A tyrosine at the end of a helix, followed by a loop that begins with a lysine and an asparagine, marked this site on a DUF5365 family protein from Bacillaceae. The binder was an antibody Fv, numbered sequentially along each chain. Every structure and outcome here was computed, and nothing was measured.

Target: MKVVYASTPEQEKQIEELIAYFYSDIFPSYFTDEEITEMEENNILSKVEMYKHYNGTVKEAIQIITSLQVIIHIIETIQYKNVSEYHRTAFKKNISFLEKYSLSFPFQIDSFSLPKTNIISYYCKPNNQFLV

Starting design: VH: EVQLQQSGPELVQPGASVKISCKTSGYTFTDSYIHWVKQSHGKSLEWIGGINSYNGKTSYKQSFKDKATLTVDKSSSTAYMELNSLTSEDSAVYYCATGNLDYWGQGTLVTVSA VL: DILLTQSPAILSVSPGERVSFSCRASQSLMFSIHWFQQRINGSPRLLIEYTDHLQSGIPSRFSGSGSGTDFTLTINSVESEDIADYYCQQDWGLPLTFGSGTKLEIK

The two are predicted to dock like this:
């Protein structure tokens, strides 16, 4: 009999916090309020849609958490580093992982190359409990 | 072929300023950041700051914010770092590097006579 | 500031031996560690980006591994041209920081 380990409340809270970080910190730096409202209406990074496809396993939680963290890191790092082929490949790959769970993220990396405001986030501060 | 050519060594007195140039070639200058790194004799590498070559926007390590000024000249594909109010603690080799730290200049030795 | 601690300060090995360089971060970096070589009187040279991505033109004897806070650069068969200082560097956040370095000596 195979044992399927369920995700913890802490992992699920982390997923919600990472999604919220996009809307509170990332998107306002690159998009207008009107564009962000449109994103919400189109279910961009929608936790409601995610929960329709998410089975609540440790493996799924880790995959979602890691992909959200990688995308955030790339967006923030390219504010002081050149966009490389590594960045492009990793960005696309992790978006594909999120799409498996209906966490839609329909952006190219170049959408995040030049913020509309001054640099708002210099770095990622991943909670140590979030890293794989 | 990507190259970064820095200006030559500087011997200066305390309190003076120096401006180091970093002329780039072999890539599109406006698509990149230029970073500056300090290396004191026998010590590790210390990031000073970086500049976006397209829009001139800068980021500095806090300890260098009042010491260094980064600029670019797009027409000559050249980045500059000016160090002010020099002291003996500023004696070091200074490097410029491309945004992913994958190509480096040859270094510029700055010696502040004490 | 993210502190990178490299140990030991000096590694002394014979040609052909396998050597590993340690880098420990003061906080988790996921994969955002990079490795540099600096030969005497030379500029730093990027060897590996993002933990394990070997740069073009770098010999395959170099490899990287690790995650979180503990990262390793490995040379699986040391050659005399590998005499240099080796630094880890993080770009997880600003300021960018480098480790203190490990000097490789060949007996």
């Amino acid at each position: 009999m195979k044992v399927v380990y369920a995700s913890t409340p802490e992992q699920e809270k982390q997923i919600e916090e990472l999604i919220a970080y996009f809307y509170s910190d990332i998107f306002p730096s690159y998009f207008t309020d009107e564009e962000i409202t449109e994103m919400e209406e189109n279910n961009i990074l929608s936790k409601v849609e995610m929960y329709k496809h998410y089975n609540g396993t440790v493996k799924e939680a880790i995959q979602i958490i890691t992909s959200l963290q990688v995308i955030i890191h790339i967006i923030e790092t390219i504010q002081y580093k050149n966009v490389s082929e590594y960045h492009r490949t990793a960005f696309k790959k992790n978006i594909s992982f999120l799409e498996k769970y209906s966490l839609s993220f329909p952006f190219q990396i170049d959408s995040f190359s030049l913020p509309k405001t001054n640099i708002i986030s210099y770095y990622c501060k991943p909670n140590n409990q979030f890293l794989v | 072929e990507v190259q970064l050519q820095q200006s030559g060594p500087e011997l200066v007195q305390p309190g003076a300023s120096v401006k180091i140039s970093c002329k780039t070639s072999g890539y599109t200058f406006t698509d990149s950041y230029i970073h500056w790194v300090k290396q004191s004799h026998g010590k590790s590498l210390e990031w000073i700051g970086g500049i976006n070559s397209y829009n001139g926007k800068t980021s500095y390590k806090q300890s260098f914010k009042d010491k260094a000024t980064l600029t670019v000249d797009k027409s000559s594909s050249t980045a500059y770092m000016e160090l002010n109010s020099l002291t003996s603690e500023d004696s070091a080799v200074y490097y410029c590097a491309t945004g992913n730290l994958d190509y480096w200049g040859q270094g510029t030795l700055v010696t502040v006579s004490a | 500031d993210i502190l990178l601690t490299q140990s030991p300060a000096i590694l002394s090995v014979s040609p052909g031996e396998r050597v590993s360089f340690s880098c420990r971060a003061s906080q988790s970096l996921m994969f955002s560690i990079h490795w540099f070589q600096q030969r005497i009187n030379g500029s730093p040279r990027l060897l590996i980006e993002y933990t394990d991505h070997l740069q073009s033109g770098i010999p395959s004897r170099f490899s990287g591994s690790g995650s979180g806070t503990d990262f390793t650069l490995t040379i699986n068969s040391v050659e005399s041209e590998d005499i240099a200082d080796y630094y880890c560097q993080q770009d997880w956040g600003l300021p960018l920081t480098f480790g203190s370095g490990t000097k490789l000596e060949i007996k």

In the starting model, which served as the first lead, heavy Tyr33 and His35 and light Leu94 and Leu96 surrounded the target's Tyr80. Light Phe31, Tyr50 and Trp92 lay against the neighboring helical surface.

## Mutant 1: around light CDR2

Light Glu49Leu/Tyr50Phe ranked far lower than the starting design. Light Tyr50 had rested against the target's Tyr86 and His87 and hydrogen-bonded to the latter, while the framework residue Glu49 only grazed Tyr86. Phenylalanine lacks the hydroxyl for that bond and leucine removes a charge, so lost polarity may have been the cost. The mutant could not be placed reliably, leaving its contacts unknown.

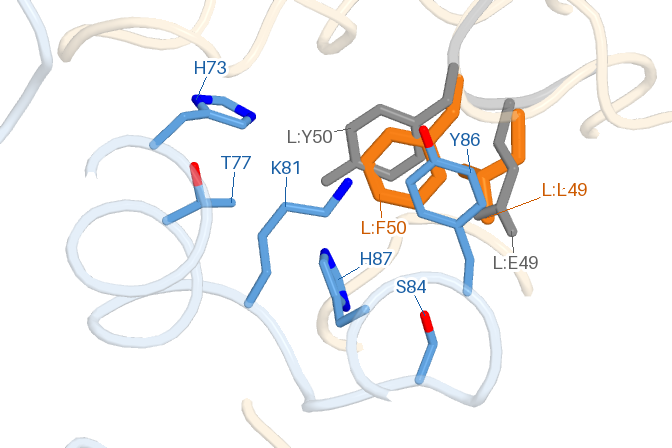
Light Glu49Leu/Tyr50Phe is laid onto the earlier pose near the target's Tyr86 and His87, with old side chains gray, new ones orange and target residues blue. Each close-up shows one of several predicted models, with close polar atoms joined by dashes; the discussion ignores those that don't recur across predictions.

## Mutant 2: both CDR3 loops

Computed binding went down sharply with heavy Asn100Gln and light Asp91Tyr/Leu96Gln. Heavy Asn100 had hydrogen-bonded to the backbone of the target's Asn82, light Asp91 had formed a salt bridge with its Lys81, and light Leu96 had lain against its Tyr80. The substitutions lengthened an amide, removed a charge and made a hydrophobic contact polar. No dependable model emerged to tell these effects apart.

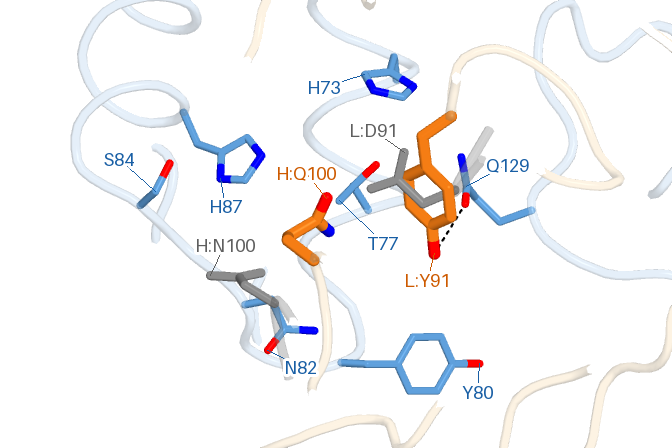
Light Asp91Tyr and heavy Asn100Gln are shown near the target's Thr77, Tyr80 and Asn82.

## Mutant 3: heavy 32 and 100, light 53

Heavy Ser32Asp/Asn100Tyr with light His53Phe was computed to be highly unfavorable. Heavy Ser32 had brushed the target's Asn82, and light His53 had leaned on its Tyr86. A large ring at heavy 100 may not have fitted where the short amide reached the target backbone, but the binding mode was too uncertain to confirm this.

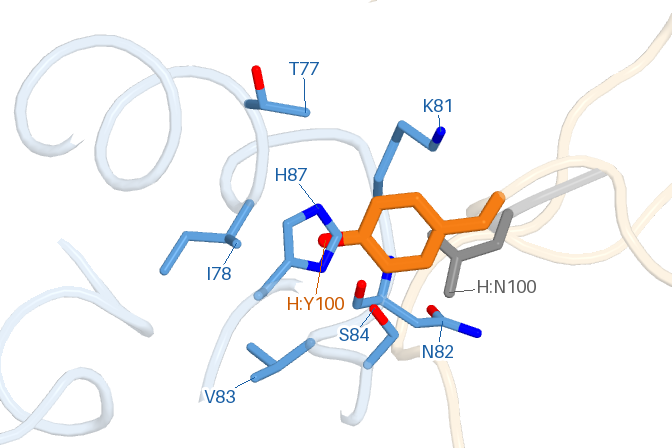
Heavy Asn100Tyr is laid onto the earlier pose beside the target's Lys81, Asn82 and Ser84.

## Mutant 4: charges at the rim

Heavy Asp31Glu with light Met30Glu/Gly93Lys ranked lower. Light Met30 had packed against the target's Gln69 and Leu131, whereas glutamate only skimmed Thr66 and Gln69, perhaps because a carboxylate prefers water. Heavy 31 stayed marginal to the target's Asn82, and light 93 lost its faint touch on Tyr80. The starting design remained the current lead.

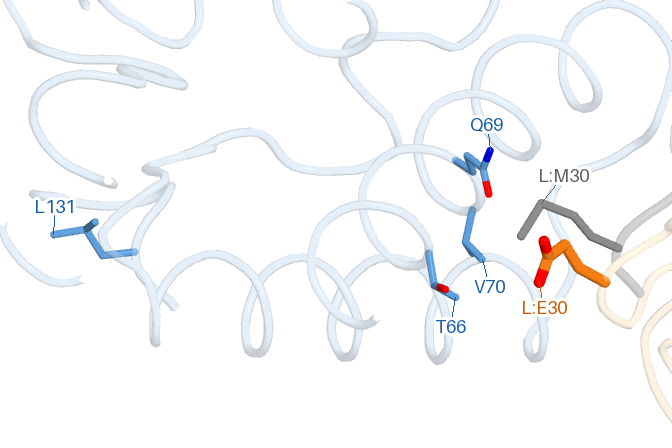
Light Met30Glu is shown with the target's Thr66, Gln69 and Leu131.

## Mutant 5: heavy 33, light 53 and 93

Computed binding went up with heavy Tyr33His and light His53Tyr/Gly93Lys, and this mutant became the current lead. Heavy His33 kept tyrosine's packing along the target's Gln79 to Lys81, giving up a hydrogen bond to the Ile78 backbone but gaining a further one to Asn82. A compact polar ring plausibly suited this turn.

Light Tyr53 still lay on the target's Tyr86, and light Lys93 made no lasting contact. Elsewhere, light Tyr50 gained packing and a hydrogen bond with the target's His73, while heavy His35 stopped packing on Tyr80. No single substitution could be credited.

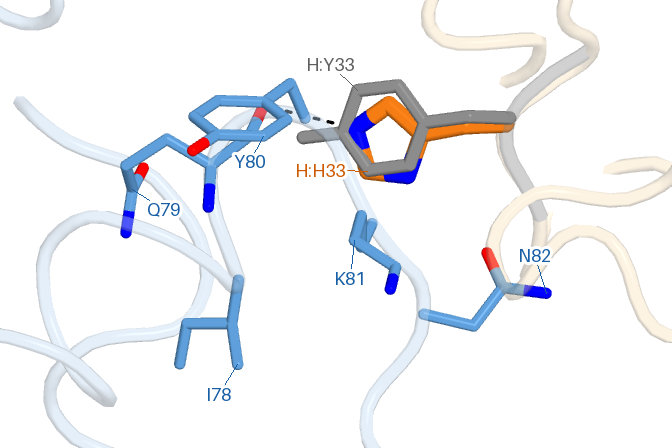
Heavy Tyr33His is shown along the target's Ile78 to Asn82.

## Mutant 6: heavy 33, light 94

Heavy His33Trp with light Leu94Ile was expected to be a weaker binder than the current lead. Tryptophan covered the same target residues but lost histidine's hydrogen bonds to the Gln79 backbone and, through the side chain, to Asn82. Heavy Ser32 also lost its bond to the target's Asn82, and light Tyr50 came away from His73. Light Ile94 still met the target's Tyr80, so the bulkier ring seemed the likelier cause.

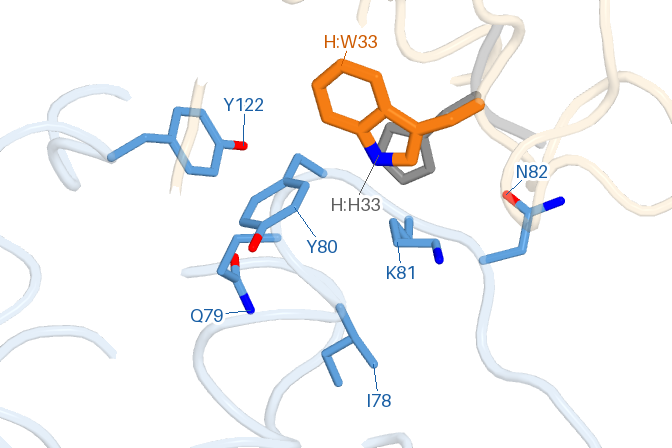
Heavy His33Trp is shown with the target's Gln79, Tyr80, Lys81 and Asn82.

## Mutant 7: heavy 31 and 53, light 32

Heavy Asp31Glu/Ser53Asn with light Ser32Ala ranked higher and took over as the current lead. Heavy Glu31 remained at the fringe of the target's Asn82, and heavy 53 had no consistent contact before or after. Light Ala32 gave up serine's hydrogen bond to the target's His73, while heavy His35 regained its packing on Tyr80. These contacts did not clearly explain the gain.

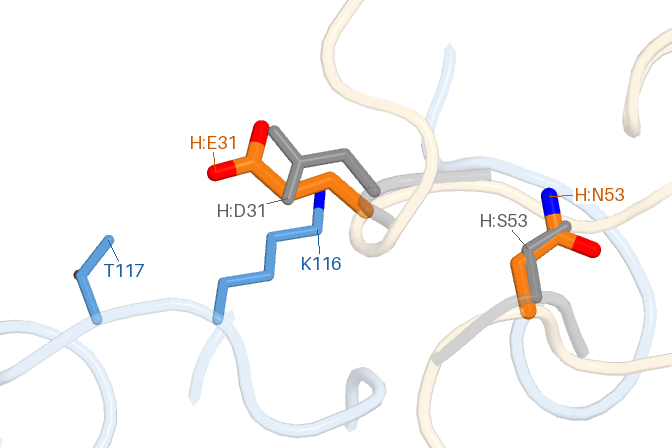
Heavy Asp31Glu/Ser53Asn is shown with the target's Lys116 and Thr117.

## Mutant 8: both CDR1 loops

Heavy His33Tyr with light Met30Asp was computed to be strongly unfavorable. Tyrosine recovered its original backbone bonds to the target's Ile78 and Gln79, but light Asp30 lost methionine's contact with Gln69. As in mutant 4, an acid at light 30 accompanied a decline, although undoing the histidine may also have contributed.

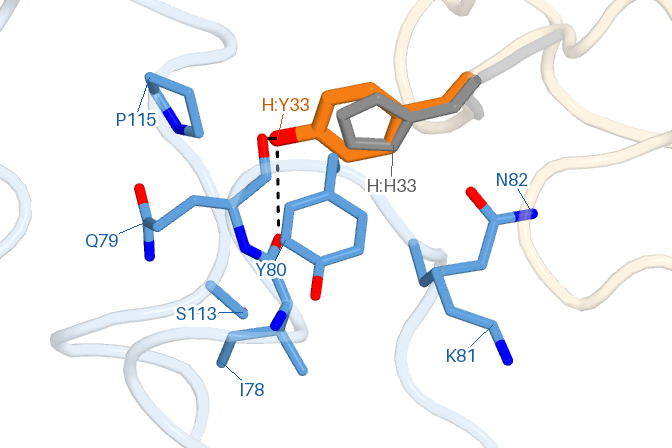
Heavy His33Tyr is shown beside the target's Ile78 to Asn82.

## Mutant 9: heavy CDR3 and light 50

With heavy Gly99Ala/Asn100Leu and light Tyr50Phe, computed binding fell steeply. Heavy Gly99 had sat close to the target's Tyr80 to Asn82. Leucine's side chain could not replace the bond from heavy Asn100 to the target backbone, nor phenylalanine those from light Tyr50 to the target's His73 and His87. Without a trustworthy model of the complex, these remained possible causes only.

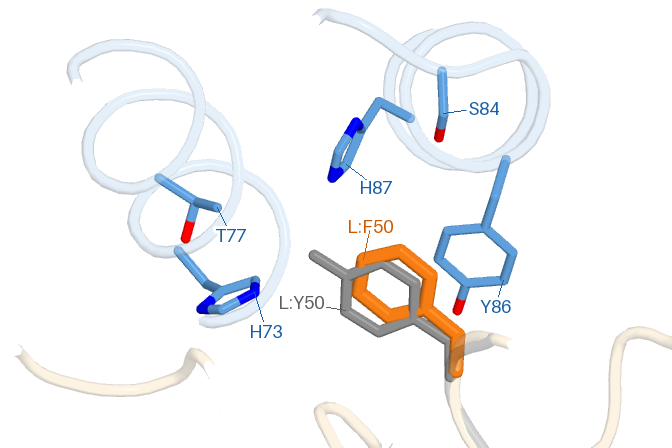
Light Tyr50Phe is laid onto the earlier pose near the target's His73, Tyr86 and His87.

## Mutant 10: heavy 100, light 91

Heavy Asn100Arg with light Asp91Asn ranked far lower. Arginine left the target's Asn82 and lay against Ser84. Light Asn91 hydrogen-bonded to the target's Tyr80 and Lys81 but could not form the salt bridge, and light Leu96 slipped off Tyr80. Removing an acid while adding a base probably suited the target's lysine poorly.

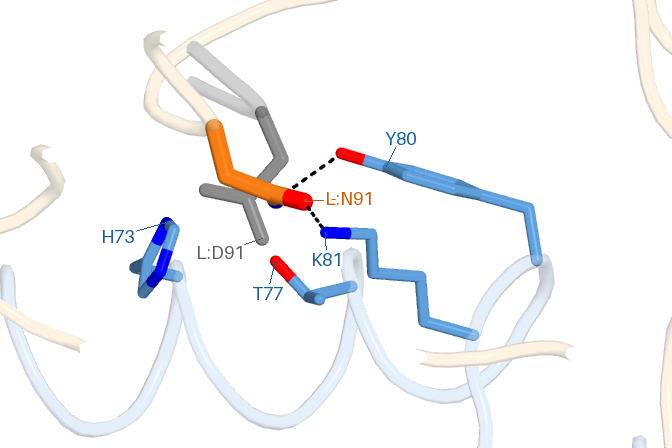
Light Asp91Asn is shown with the target's Tyr80 and Lys81.

## Mutant 11: light 49, 91 and 94

Light Glu49Gln/Asp91His/Leu94Phe was expected to be a much weaker binder. In the current lead, light Glu49 hydrogen-bonded to the target's Ser84 and touched Tyr86, light Asp91 paired with Lys81, and light Leu94 flanked Tyr80. Lost negative charge or added bulk could have been responsible, but the mutant's placement was unresolved.

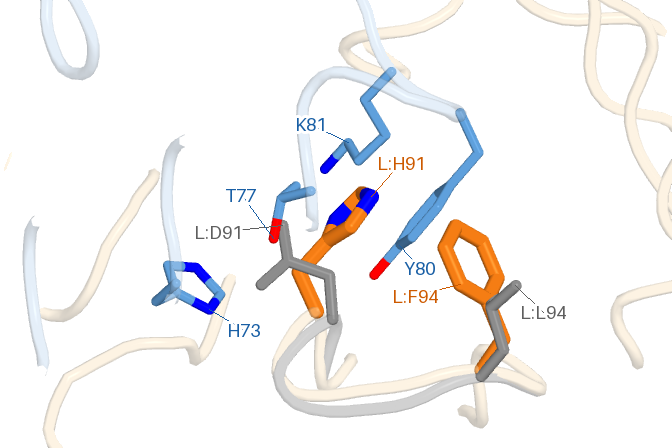
Light Asp91His/Leu94Phe is laid onto the earlier pose near the target's Tyr80 and Lys81.

## Mutant 12: prolines in the CDR3 loops

Computed binding went down for heavy Gly99Pro with light Leu94Pro/Leu96Ser. The antibody shifted, bringing heavy Pro99 against the target's Lys81, and light Pro94 and heavy Trp47 against its Tyr122 and Tyr123, respectively. Neither light 94 nor 96 still packed on the target's Tyr80, and heavy His33 and His35 lost their bonds to Asn82 and the Tyr80 backbone. The new contacts apparently did not compensate.

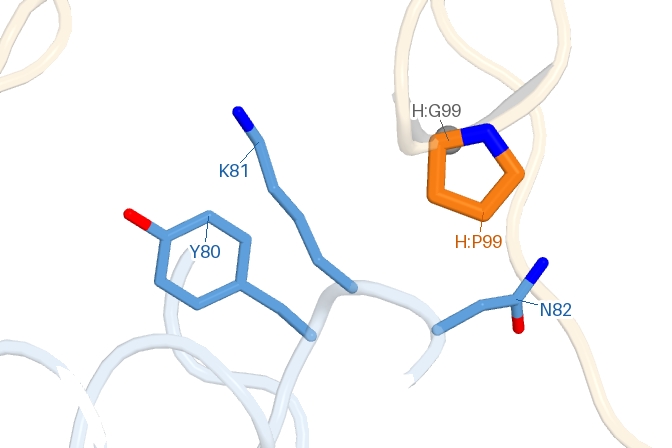
Heavy Gly99Pro is shown near the target's Tyr80 to Asn82, with the old binder laid onto the new pose.

## Mutant 13: heavy 34, light 51

Heavy Ile34Thr with light Thr51Val was computed to be favorable and became the current lead. Neither position made a persistent target contact before or after, so contacts did not explain the result. The substitutions may have subtly repositioned their neighbors, heavy His33 and His35 and light Tyr50.

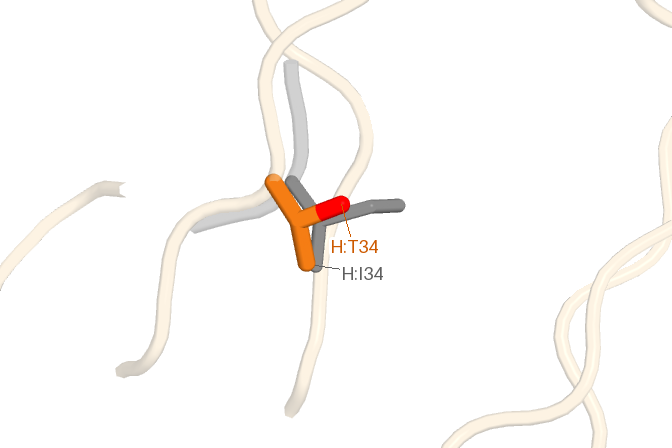
Heavy Ile34Thr is shown with no target residue close enough to draw.

## Mutant 14: heavy 52, light 91

Heavy Asn52Arg with light Asp91Tyr ranked far lower. Asparagine had only grazed the target's Leu114, whereas arginine packed against it and hydrogen-bonded to Gln79 and the Ser113 backbone. Light Tyr91 lay on the target's Thr77, Tyr80 and Lys81 but lost aspartate's salt bridge and backbone hydrogen bond. Although light Glu49 now paired with that lysine, the added contacts seemingly could not replace the aspartate.

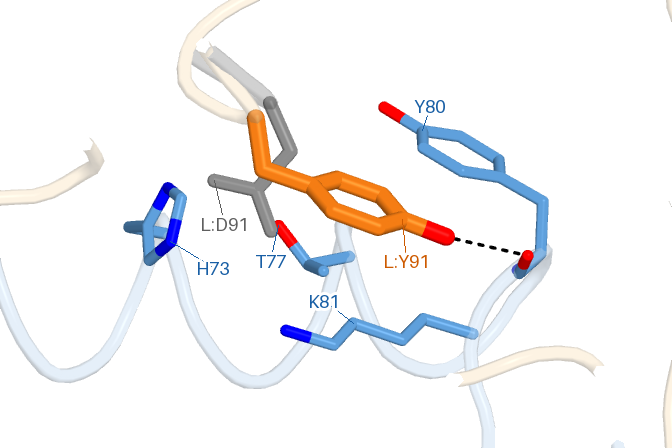
Light Asp91Tyr is shown with the target's Thr77, Tyr80 and Lys81.

## The resulting design

Mutant 13 was the best overall, ranking far above the start with a confidently predicted interface. It carried heavy Asp31Glu/Tyr33His/Ile34Thr/Ser53Asn and light Ser32Ala/Thr51Val/His53Tyr/Gly93Lys.

Final design: VH: EVQLQQSGPELVQPGASVKISCKTSGYTFTESHTHWVKQSHGKSLEWIGGINNYNGKTSYKQSFKDKATLTVDKSSSTAYMELNSLTSEDSAVYYCATGNLDYWGQGTLVTVSA VL: DILLTQSPAILSVSPGERVSFSCRASQSLMFAIHWFQQRINGSPRLLIEYVDYLQSGIPSRFSGSGSGTDFTLTINSVESEDIADYYCQQDWKLPLTFGSGTKLEIK

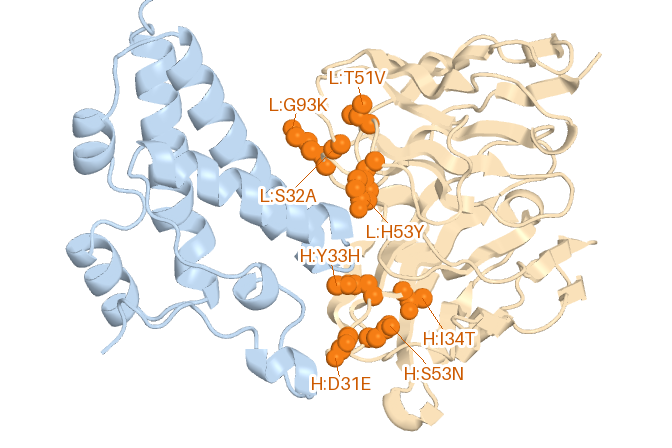
The whole final complex is shown with the target pale blue, the binder pale orange and side chains that differ from the start as orange spheres.

## What the predictions favored

The predictions favored enclosing the target's Tyr80 with heavy His33 and His35 and leucines at light 94 and 96. The adjoining target loop was best met by short polar side chains: light Asp91 for Lys81, and heavy Ser32, His33 and Asn100 for Asn82. Aromatics at light 31, 50, 53 and 92 covered the surface around the target's His73 and Tyr86, with light Tyr50 bonding to His73 and His87, and light Glu49 to Ser84.

Every mutant that replaced light Asp91, light Tyr50 or heavy Asn100 ranked far lower. The predictions also argued against acids at light 30, larger rings at heavy 33 and reshaping the CDR3 loops around the target's Tyr80. All substitutions were tried in combination, so these preferences remained inferences.